The target was the methylated-DNA-[protein]-cysteine S-methyltransferase DNA binding domain-containing protein from Actinomycetes.

Target sequence: MPSAEFVEAVLDVVERIPAGRVMTYGDVGIAIGSEAPRAVGRVMALYGHAVPWWRVVPASGLPPQGHARLAHPHYVEEGTPLRHVESPERYRIALSTARLPYTHEIYAKIAL

Starting minibinder sequence: SDAARRREMRRAIRLYLRARDAFRARLRASGLAGDPRARRRFRRFVDEFERLFRAGPPDAEDEALRILRRYQ

Predicted structure:
């Protein structure tokens, strides 16, 4: 059972991801000072409805597992760069372009 | 709007996390943290909220408050 502090930290980071950009589960962990991408994934599975959940993706660049179709209109609306688009259920996020760089202020709390 | 629904869900999650911690603190203070009946009641409390969050209803904060009243 993840702590209230950890849950809130994950949700706070995800709320701050700009439209059109993404972070990996590992990136979220880095932003909150933790190396626990599986724990981040559990928080997203339980509480993801409260945040722009489609902006957190696997490091593979695949859309969130089992939710590719549901996420797709969000990416189109937000201008998130996609690759290999065959259908709303079969595409990849263009991580080289879409991934939020580590210089972004979302990572600033680690430096403090 | 979708953003408004997400904010309401976020408020429901905050209510839950605070109540969950308070629930656990009360059990420890009462010497009931290891009591099987108390642990089953706590598990039911958690299960009700997890179902709420999975469903994602538009009135999530009101639903959360209804659950909390049952566990006062």
């Amino acid at each position: 059972m993840p702590s209230a502090e950890f849950v809130e930290a994950v949700l706070d980071v995800v709320e701050r991801i700009p439209a059109g950009r993404v972070m990996t589960y590992g990136d979220v962990g880095i932003a909150i000072g933790s190396e626990a991408p599986r724990a981040v994934g559990r928080v997203m599975a339980l509480y993801g409805h409260a945040v722009p959940w489609w902006r957190v993706v696997p490091a593979s660049g695949l859309p969130p597992q089992g939710h590719a179709r549901l996420a797709h209109p969000h990416y189109v609306e937000e201008g998130t760069p996609l690759r290999h688009v065959e259908s709303p259920e079969r595409y990849r996020i263009a991580l080289s372009t879409a991934r939020l760089p580590y210089t972004h202020e979302i990572y600033a709390k680690i430096a403090l | 709007s979708d953003a408004a629904r997400r904010r309401e869900m976020r408020r429901a999650i905050r209510l839950y996390l605070r109540a969950r911690d308070a629930f656990r603190a009360r059990l420890r203070a009462s010497g009931l943290a290891g009591d099987p009946r108390a642990r089953r009641r706590f598990r039911r409390f958690v299960d009700e909220f997890e179902r709420l969050f999975r469903a994602g209803p538009p009135d999530a904060e009101d639903e959360a408050l209804r659950i909390l009243r049952r566990y006062q």

Every structure and binding outcome here was computed, not measured.

## Mutant 1: R14L/V46L

Binder Arg14, in helix 1, formed a salt bridge with target Glu8, while binder Val46, in helix 2, rested against target Met1. With leucine at both positions, the mutant ranked worse than the parent sequence and had no reliably predicted binding mode. Either the lost charge or the added bulk could have been responsible.

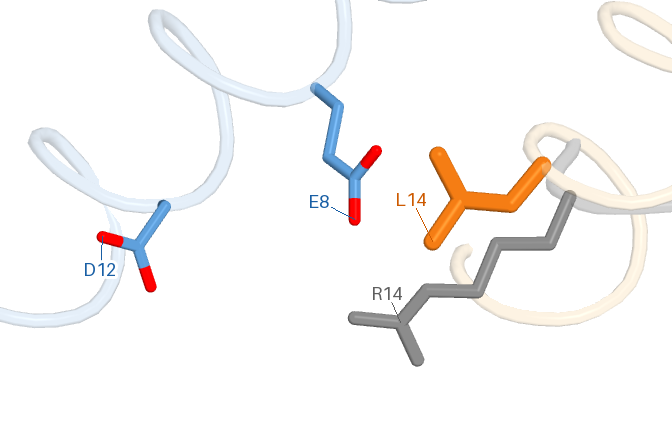
R14L near target Glu8 and Asp12, with the old side chain in gray, the new one in orange and target residues in blue. In every panel, a dashed line is a polar contact in that particular model; only those that persist from model to model count as bonds in the text.

## Mutant 2: R54D

Binder Arg54, in helix 2, made a backbone hydrogen bond to target His49. Aspartate was predicted to weaken binding. The binder's placement became uncertain. A backbone bond does not require arginine, so the reversed charge or shorter side chain was the likelier cause.

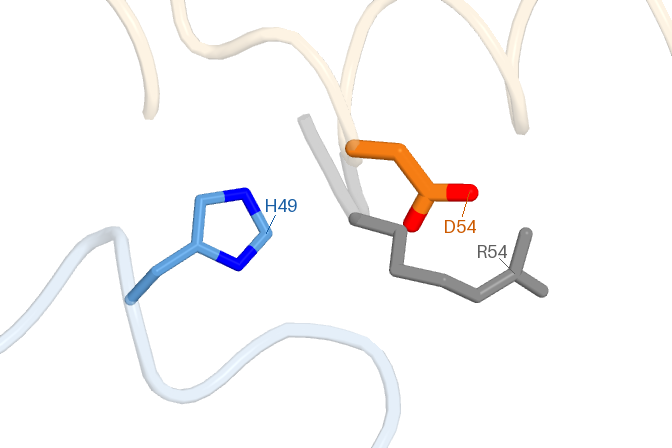
R54D beside target His49.

## Mutant 3: R5E/L32A

Neither binder Arg5, in helix 1, nor Leu32, in the loop, touched the target consistently. The mutant scored far below the parent sequence. No dependable complex emerged, and the contacts did not explain why; an effect on the binder's own fold was possible.

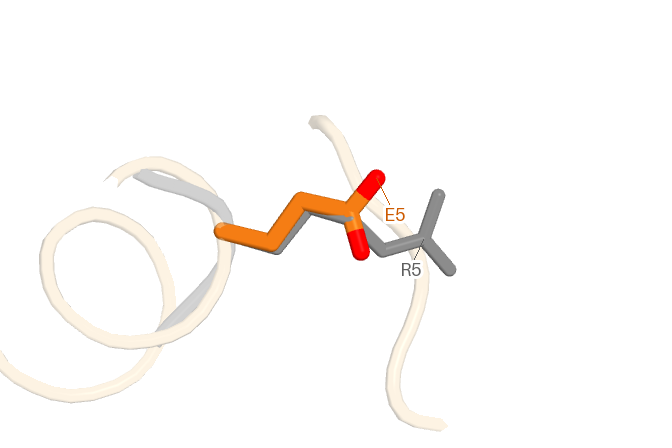
R5E, with no target residue near enough to draw.

## Mutant 4: V46L

Binder Val46, which lay against target Met1, became leucine, this time alone. The predicted effect was negative, and the docking was unresolved. This change was therefore unfavorable even without R14L, perhaps because the longer side chain fitted poorly beside the target's N-terminus.

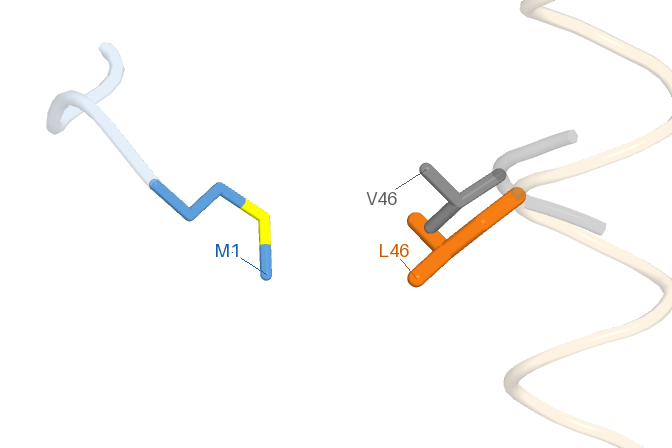
V46L next to target Met1.

## Mutant 5: R14Y

Tyrosine replaced binder Arg14, the salt-bridge partner of target Glu8. The mutant ranked far worse than the parent sequence and could not be placed with confidence. A neutral, bulky ring probably suited this acidic surface less well than a flexible, positive side chain.

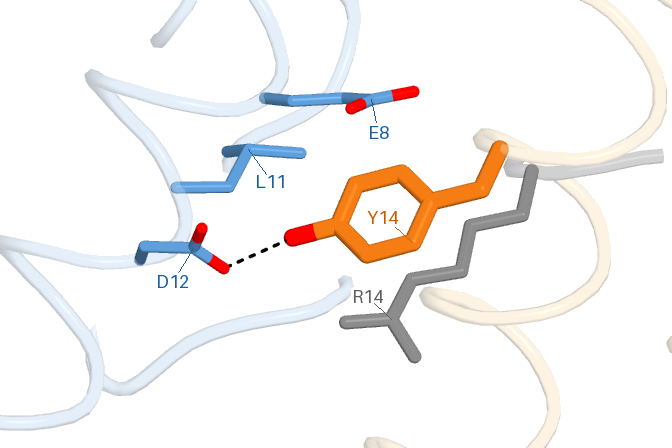
R14Y with target Glu8, Leu11 and Asp12.

## Mutant 6: R6W/E50I

Binder Arg6, in helix 1, leaned on target Ala50 and Val51, and binder Glu50, in helix 2, on target Leu46. Substituting tryptophan and isoleucine was predicted to weaken binding greatly. The interface was left undefined. More hydrophobic side chains did not guarantee a better fit to nonpolar partners, though the two effects could not be separated.

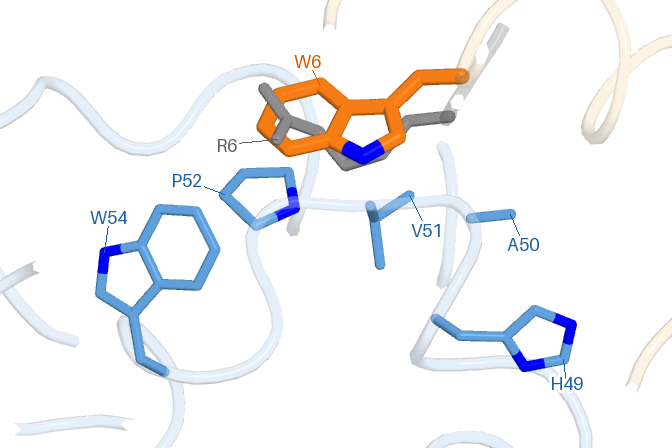
R6W among target His49, Ala50, Val51, Pro52 and Trp54.

## Mutant 7: R6I/Y16K

Isoleucine replaced binder Arg6 beside target Ala50 and Val51, and lysine replaced binder Tyr16, which only grazed target Tyr47. The pair scored far below the parent sequence. No trustworthy arrangement was found, possibly reflecting the loss of arginine's reach, tyrosine's ring, or both.

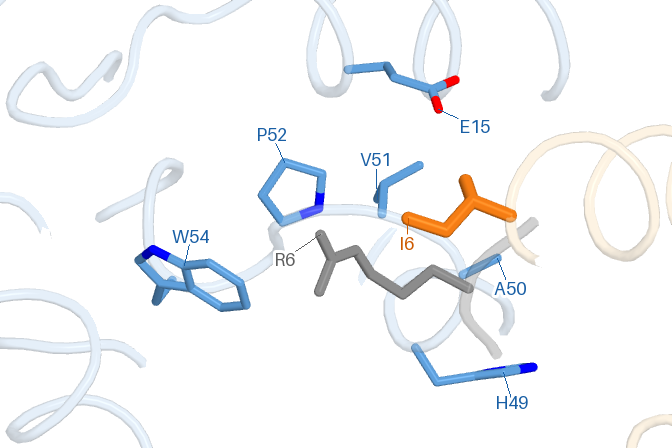
R6I with nearby target residues, including Glu15, Ala50 and Val51.

## Mutant 8: R20V

Binder Arg20, in helix 1, lay along target Met1 and hydrogen-bonded to the backbone of target Pro2. Valine had a strongly negative predicted effect, leaving the binding mode unclear. Short and nonpolar, its side chain could not supply that hydrogen bond, which may have helped secure the target's N-terminus.

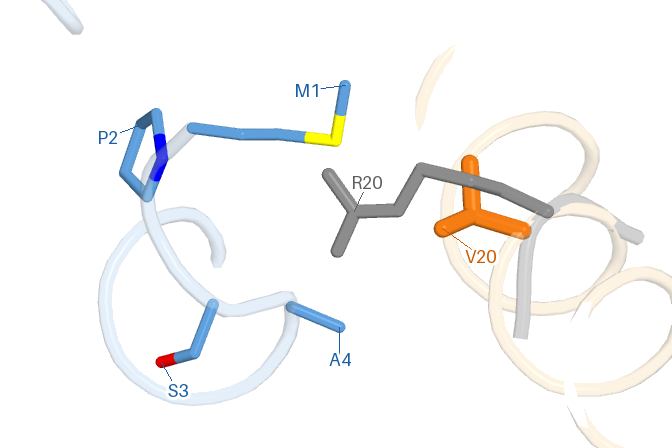
R20V laid onto the parent sequence's pose, with target Met1, Pro2, Ser3 and Ala4.

## Mutant 9: R20A/F53M

Binder Arg20, the partner of target Met1 and Pro2, became alanine, while binder Phe53, set against target Tyr47 from helix 2, became methionine. This mutant ranked worse than the parent sequence. Its contacts could not be read reliably, and losing either the hydrogen bond or the aromatic packing could have accounted for the decline.

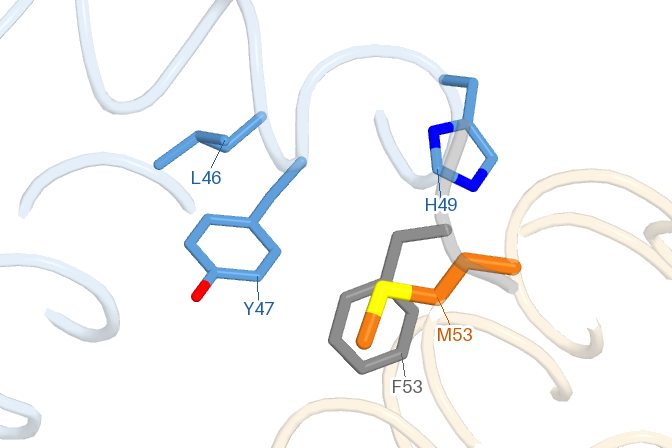
F53M near target Leu46, Tyr47 and His49.

## Mutant 10: I13V

Binder Ile13, in helix 1, packed against target Leu11 and Tyr47. With valine, one carbon smaller, the mutant ranked far better and became the parent sequence.

Val13 kept the contact with target Tyr47 but not Leu11, and binder Arg6 now also reached target Pro52. A smaller hydrophobic side chain may have let the helix settle more comfortably onto the target.

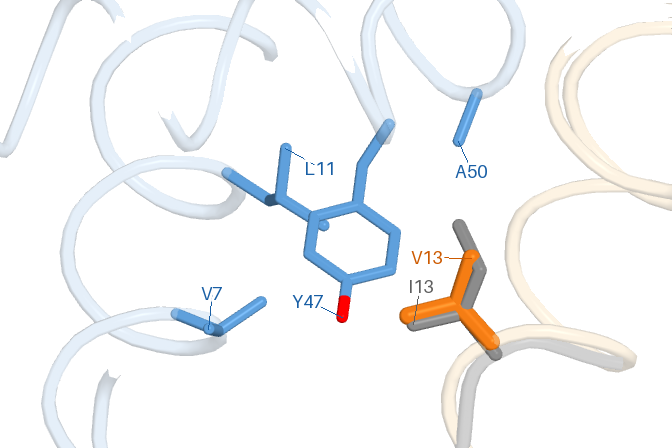
I13V among target Val7, Leu11, Tyr47 and Ala50.

## Mutant 11: F53H

In the parent sequence, now carrying I13V, binder Phe53 touched target Leu46 and Tyr47. The histidine mutant scored below it.

His53 retained target Tyr47 and made a backbone hydrogen bond to target His49, but both it and binder Glu50 lost target Leu46. Binder Arg6 traded target Pro52 for Trp54, and binder Arg14 gained a salt bridge to target Asp12. The new contacts apparently did not compensate for a more polar ring on this hydrophobic patch.

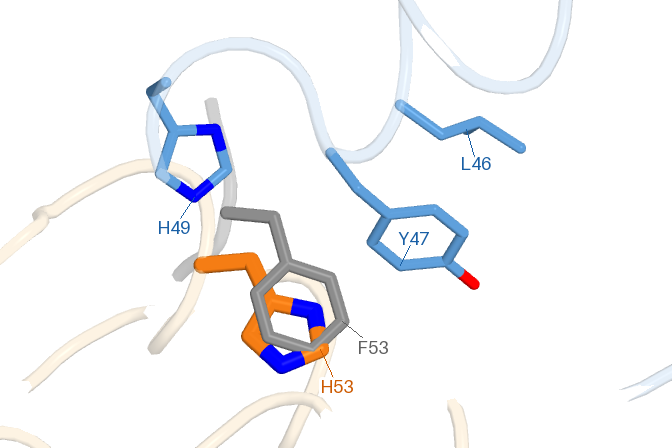
F53H beside target Leu46, Tyr47 and His49.

## Mutant 12: R6W/F53V

Tryptophan replaced binder Arg6, which covered target Ala50, Val51 and Pro52, and valine replaced binder Phe53 against target Leu46 and Tyr47. Binding was predicted to weaken sharply, and no well-defined complex formed. Both mutants containing R6W had fared badly, suggesting a poor fit for the large ring, but each carried another change.

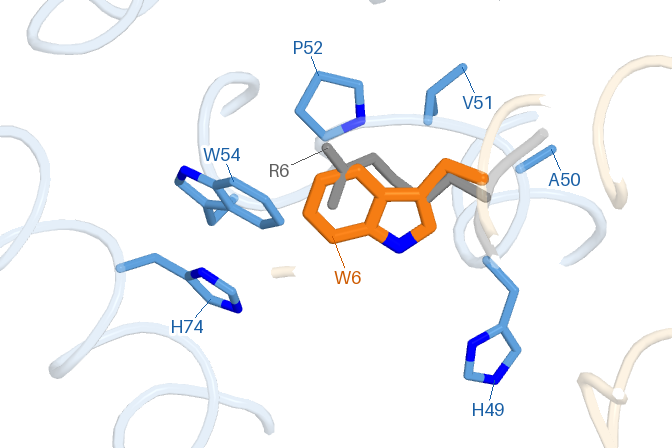
R6W with surrounding target residues, including Ala50, Val51, Pro52 and His74.

## Mutant 13: R10L

Binder Arg10, in helix 1, formed salt bridges with target Glu8, Asp12 and Glu15 while lying against target Leu11 and Ala50. Leucine here ranked far worse than the parent sequence. The binder's position became doubtful, most likely because leucine offered no charge to pair with the acidic cluster.

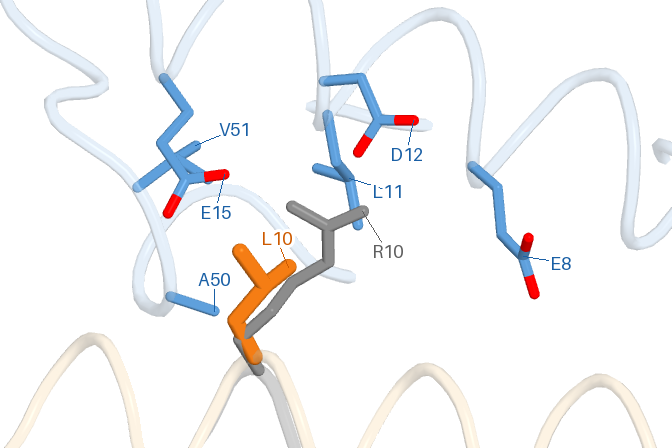
R10L near target Glu8, Leu11, Asp12, Glu15 and Ala50.

## Mutant 14: R10K/F53I

Lysine replaced binder Arg10 at the acidic cluster, and isoleucine replaced binder Phe53 at target Leu46 and Tyr47. The predicted effect was strongly negative.

Lys10 bridged to target Asp12 and Glu15 but lost Glu8, Leu11 and Ala50. Ile53 kept target Tyr47, lost Leu46 and made a backbone hydrogen bond to His49. Binder Arg14 and Arg18 gained salt bridges, while binder Arg6, Leu17 and Val46 lost packing contacts. Positive charge alone may not have sufficed at position 10, although the missing ring at 53 could equally have mattered.

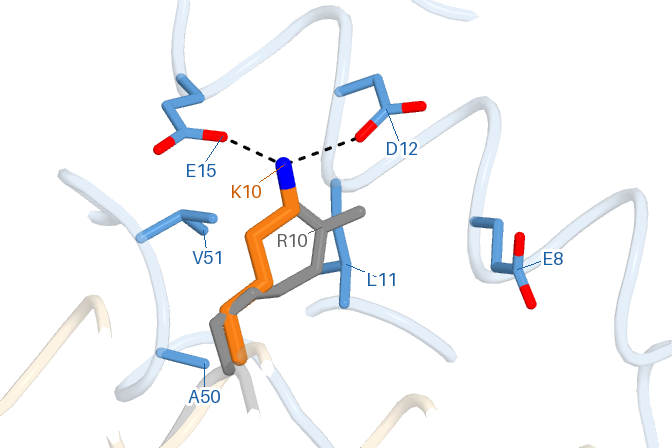
R10K with target Glu8, Leu11, Asp12, Glu15 and Ala50.

## Mutant 15: R14Y/L17Y

In the parent sequence, binder Arg14 now only brushed target Glu8 and Asp12, while binder Leu17, a turn further along, sat against target Ala4, Val7 and Glu8. The double tyrosine mutant ranked worse.

The binder adopted a different pose. Its Tyr14 met target Ile110 and Ala111, and its Tyr17 hydrogen-bonded to the backbone of target Tyr102, Thr103 and His104 while touching Thr103, Tyr107, Ala108 and Ile110. The rings may have been too bulky for the original site.

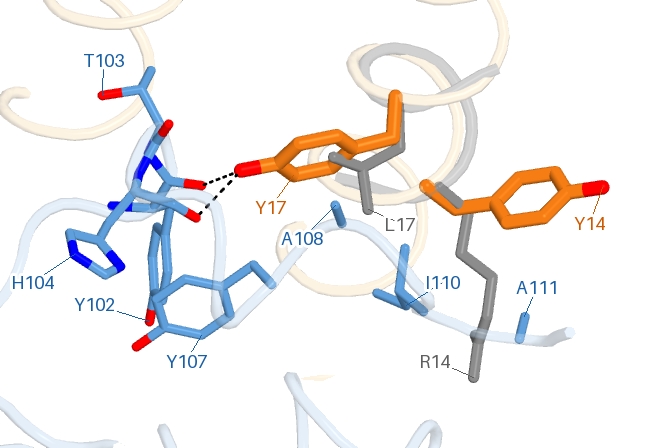
L17Y and R14Y, with the old binder laid onto the new pose, near target residues including Thr103, Tyr107, Ile110 and Ala111.

## Mutant 16: R10M/R54T

Methionine replaced binder Arg10 at the acidic cluster, and threonine replaced binder Arg54, which had a backbone hydrogen bond to target His49. The mutant scored far below the parent sequence.

Met10 packed against target Leu11, Glu15 and Ala50 without salt bridges, and Thr54 scarcely reached target His49. Binder Arg14 gained a bridge to target Asp12, while binder Leu17 lost target Glu8. As with R10L, nonpolar bulk seemed a poor substitute for charge, though R54T may have contributed.

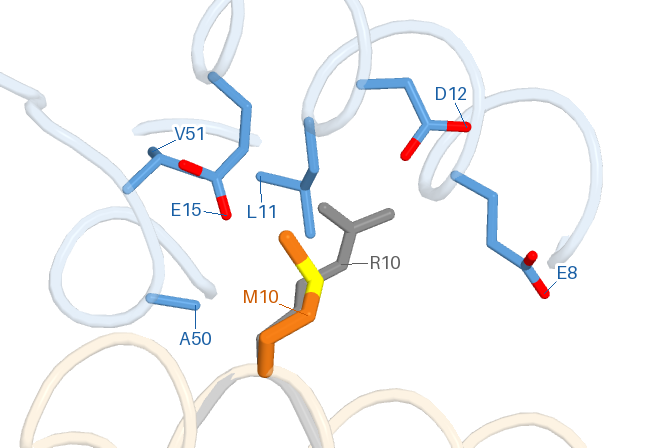
R10M beside target Glu8, Leu11, Asp12, Glu15 and Ala50.

## Mutant 17: A3E/A12G

Binder Ala3 and Ala12, both in helix 1, had no lasting contact with the target. Changing them to glutamate and glycine was predicted to strengthen binding, and both changes joined I13V in the parent sequence.

Neither new residue engaged the target steadily, although binder Arg54 gained packing against target Leu46. The benefit was presumably indirect and could not be assigned to either change.

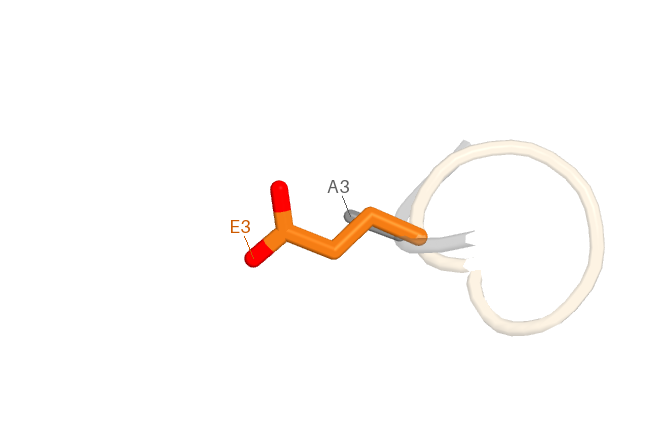
A3E, with no target residue within drawing distance.

## Mutant 18: R24D/F42M

Binder Arg24, in helix 1, skimmed target Met1, and binder Phe42, in helix 2, packed against it. With aspartate and methionine, the mutant scored about level with the parent sequence, which was retained. Asp24 had no consistent target contact and Met42 only a glancing one, suggesting that this edge of the interface tolerated looser packing.

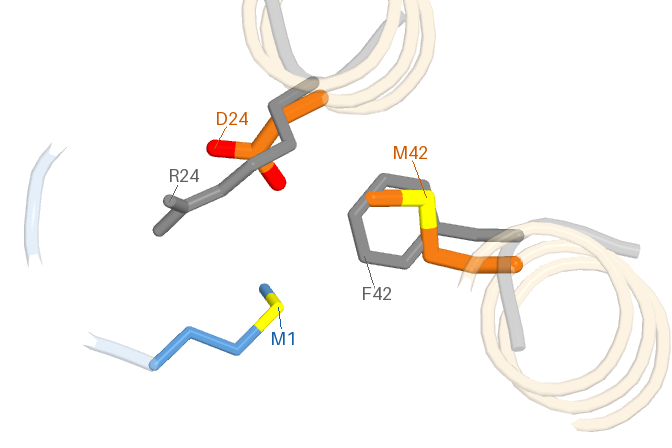
F42M and R24D with target Met1.

## Mutant 19: R6Y/R54E

Tyrosine replaced binder Arg6 over target Ala50, Val51 and Pro52, and glutamate replaced binder Arg54 at target Leu46 and His49. The mutant ranked far worse than the parent sequence and lacked a convincing docked structure. This echoed earlier mutants with a ring at position 6 or an acid at 54, without showing which mattered more.

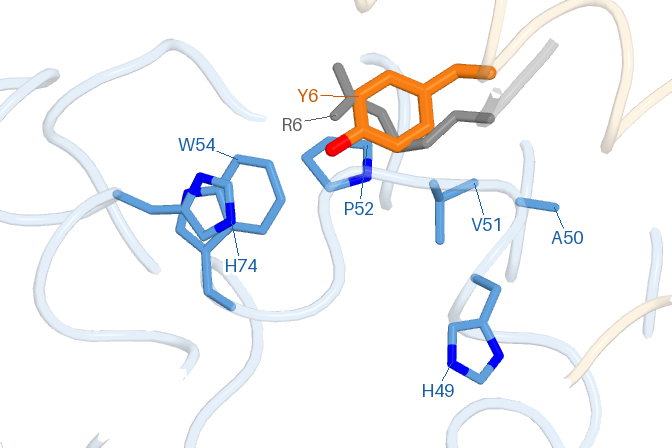
R6Y among target His49, Ala50, Val51, Pro52, Trp54 and His74.

## Final design and what the predictions favor

The best design carried A3E/A12G/I13V, ranked far better than the start and had a confidently predicted interface.

Final sequence: SDEARRREMRRGVRLYLRARDAFRARLRASGLAGDPRARRRFRRFVDEFERLFRAGPPDAEDEALRILRRYQ

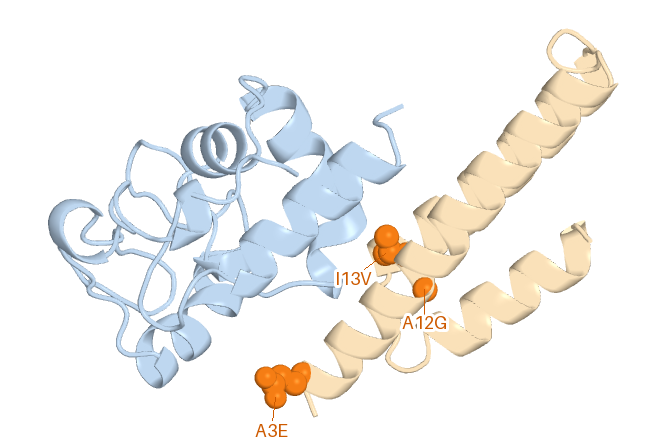
The whole final complex, with the target in pale blue, the binder in pale orange and side chains that differ from the start as orange spheres.

On binder helix 1, the predictions favor arginine at position 10, pairing with target Glu8, Asp12 and Glu15, and a small hydrophobic valine at 13, against target Tyr47. They also favor arginine at 20, which reached target Met1 and the Pro2 backbone. Binder Arg6 covered target Ala50 to Pro52, and binder Leu17 met target Ala4, Val7 and Glu8; both were changed only in pairs, always unfavorably. Binder Met9, never varied, lay against target His49 and Ala50, and binder Tyr16 against target Tyr47.

On binder helix 2, they favor compact Val46 against target Met1, nonpolar aromatic Phe53 against target Tyr47, and Arg54 by target Leu46 and His49. Binder Glu50 and Phe42 added packing, though Phe42 appeared replaceable alongside R24D.

The predictions argue against removing the charge at binder position 10, shortening 20, enlarging 13 or 46, putting tyrosine at 14, or making 53 polar or 54 acidic. Large rings at 6 and 17 are also suspect, on less direct evidence. Overall, they favor long, positive side chains facing the target's acidic helix, with modestly sized hydrophobic ones alongside.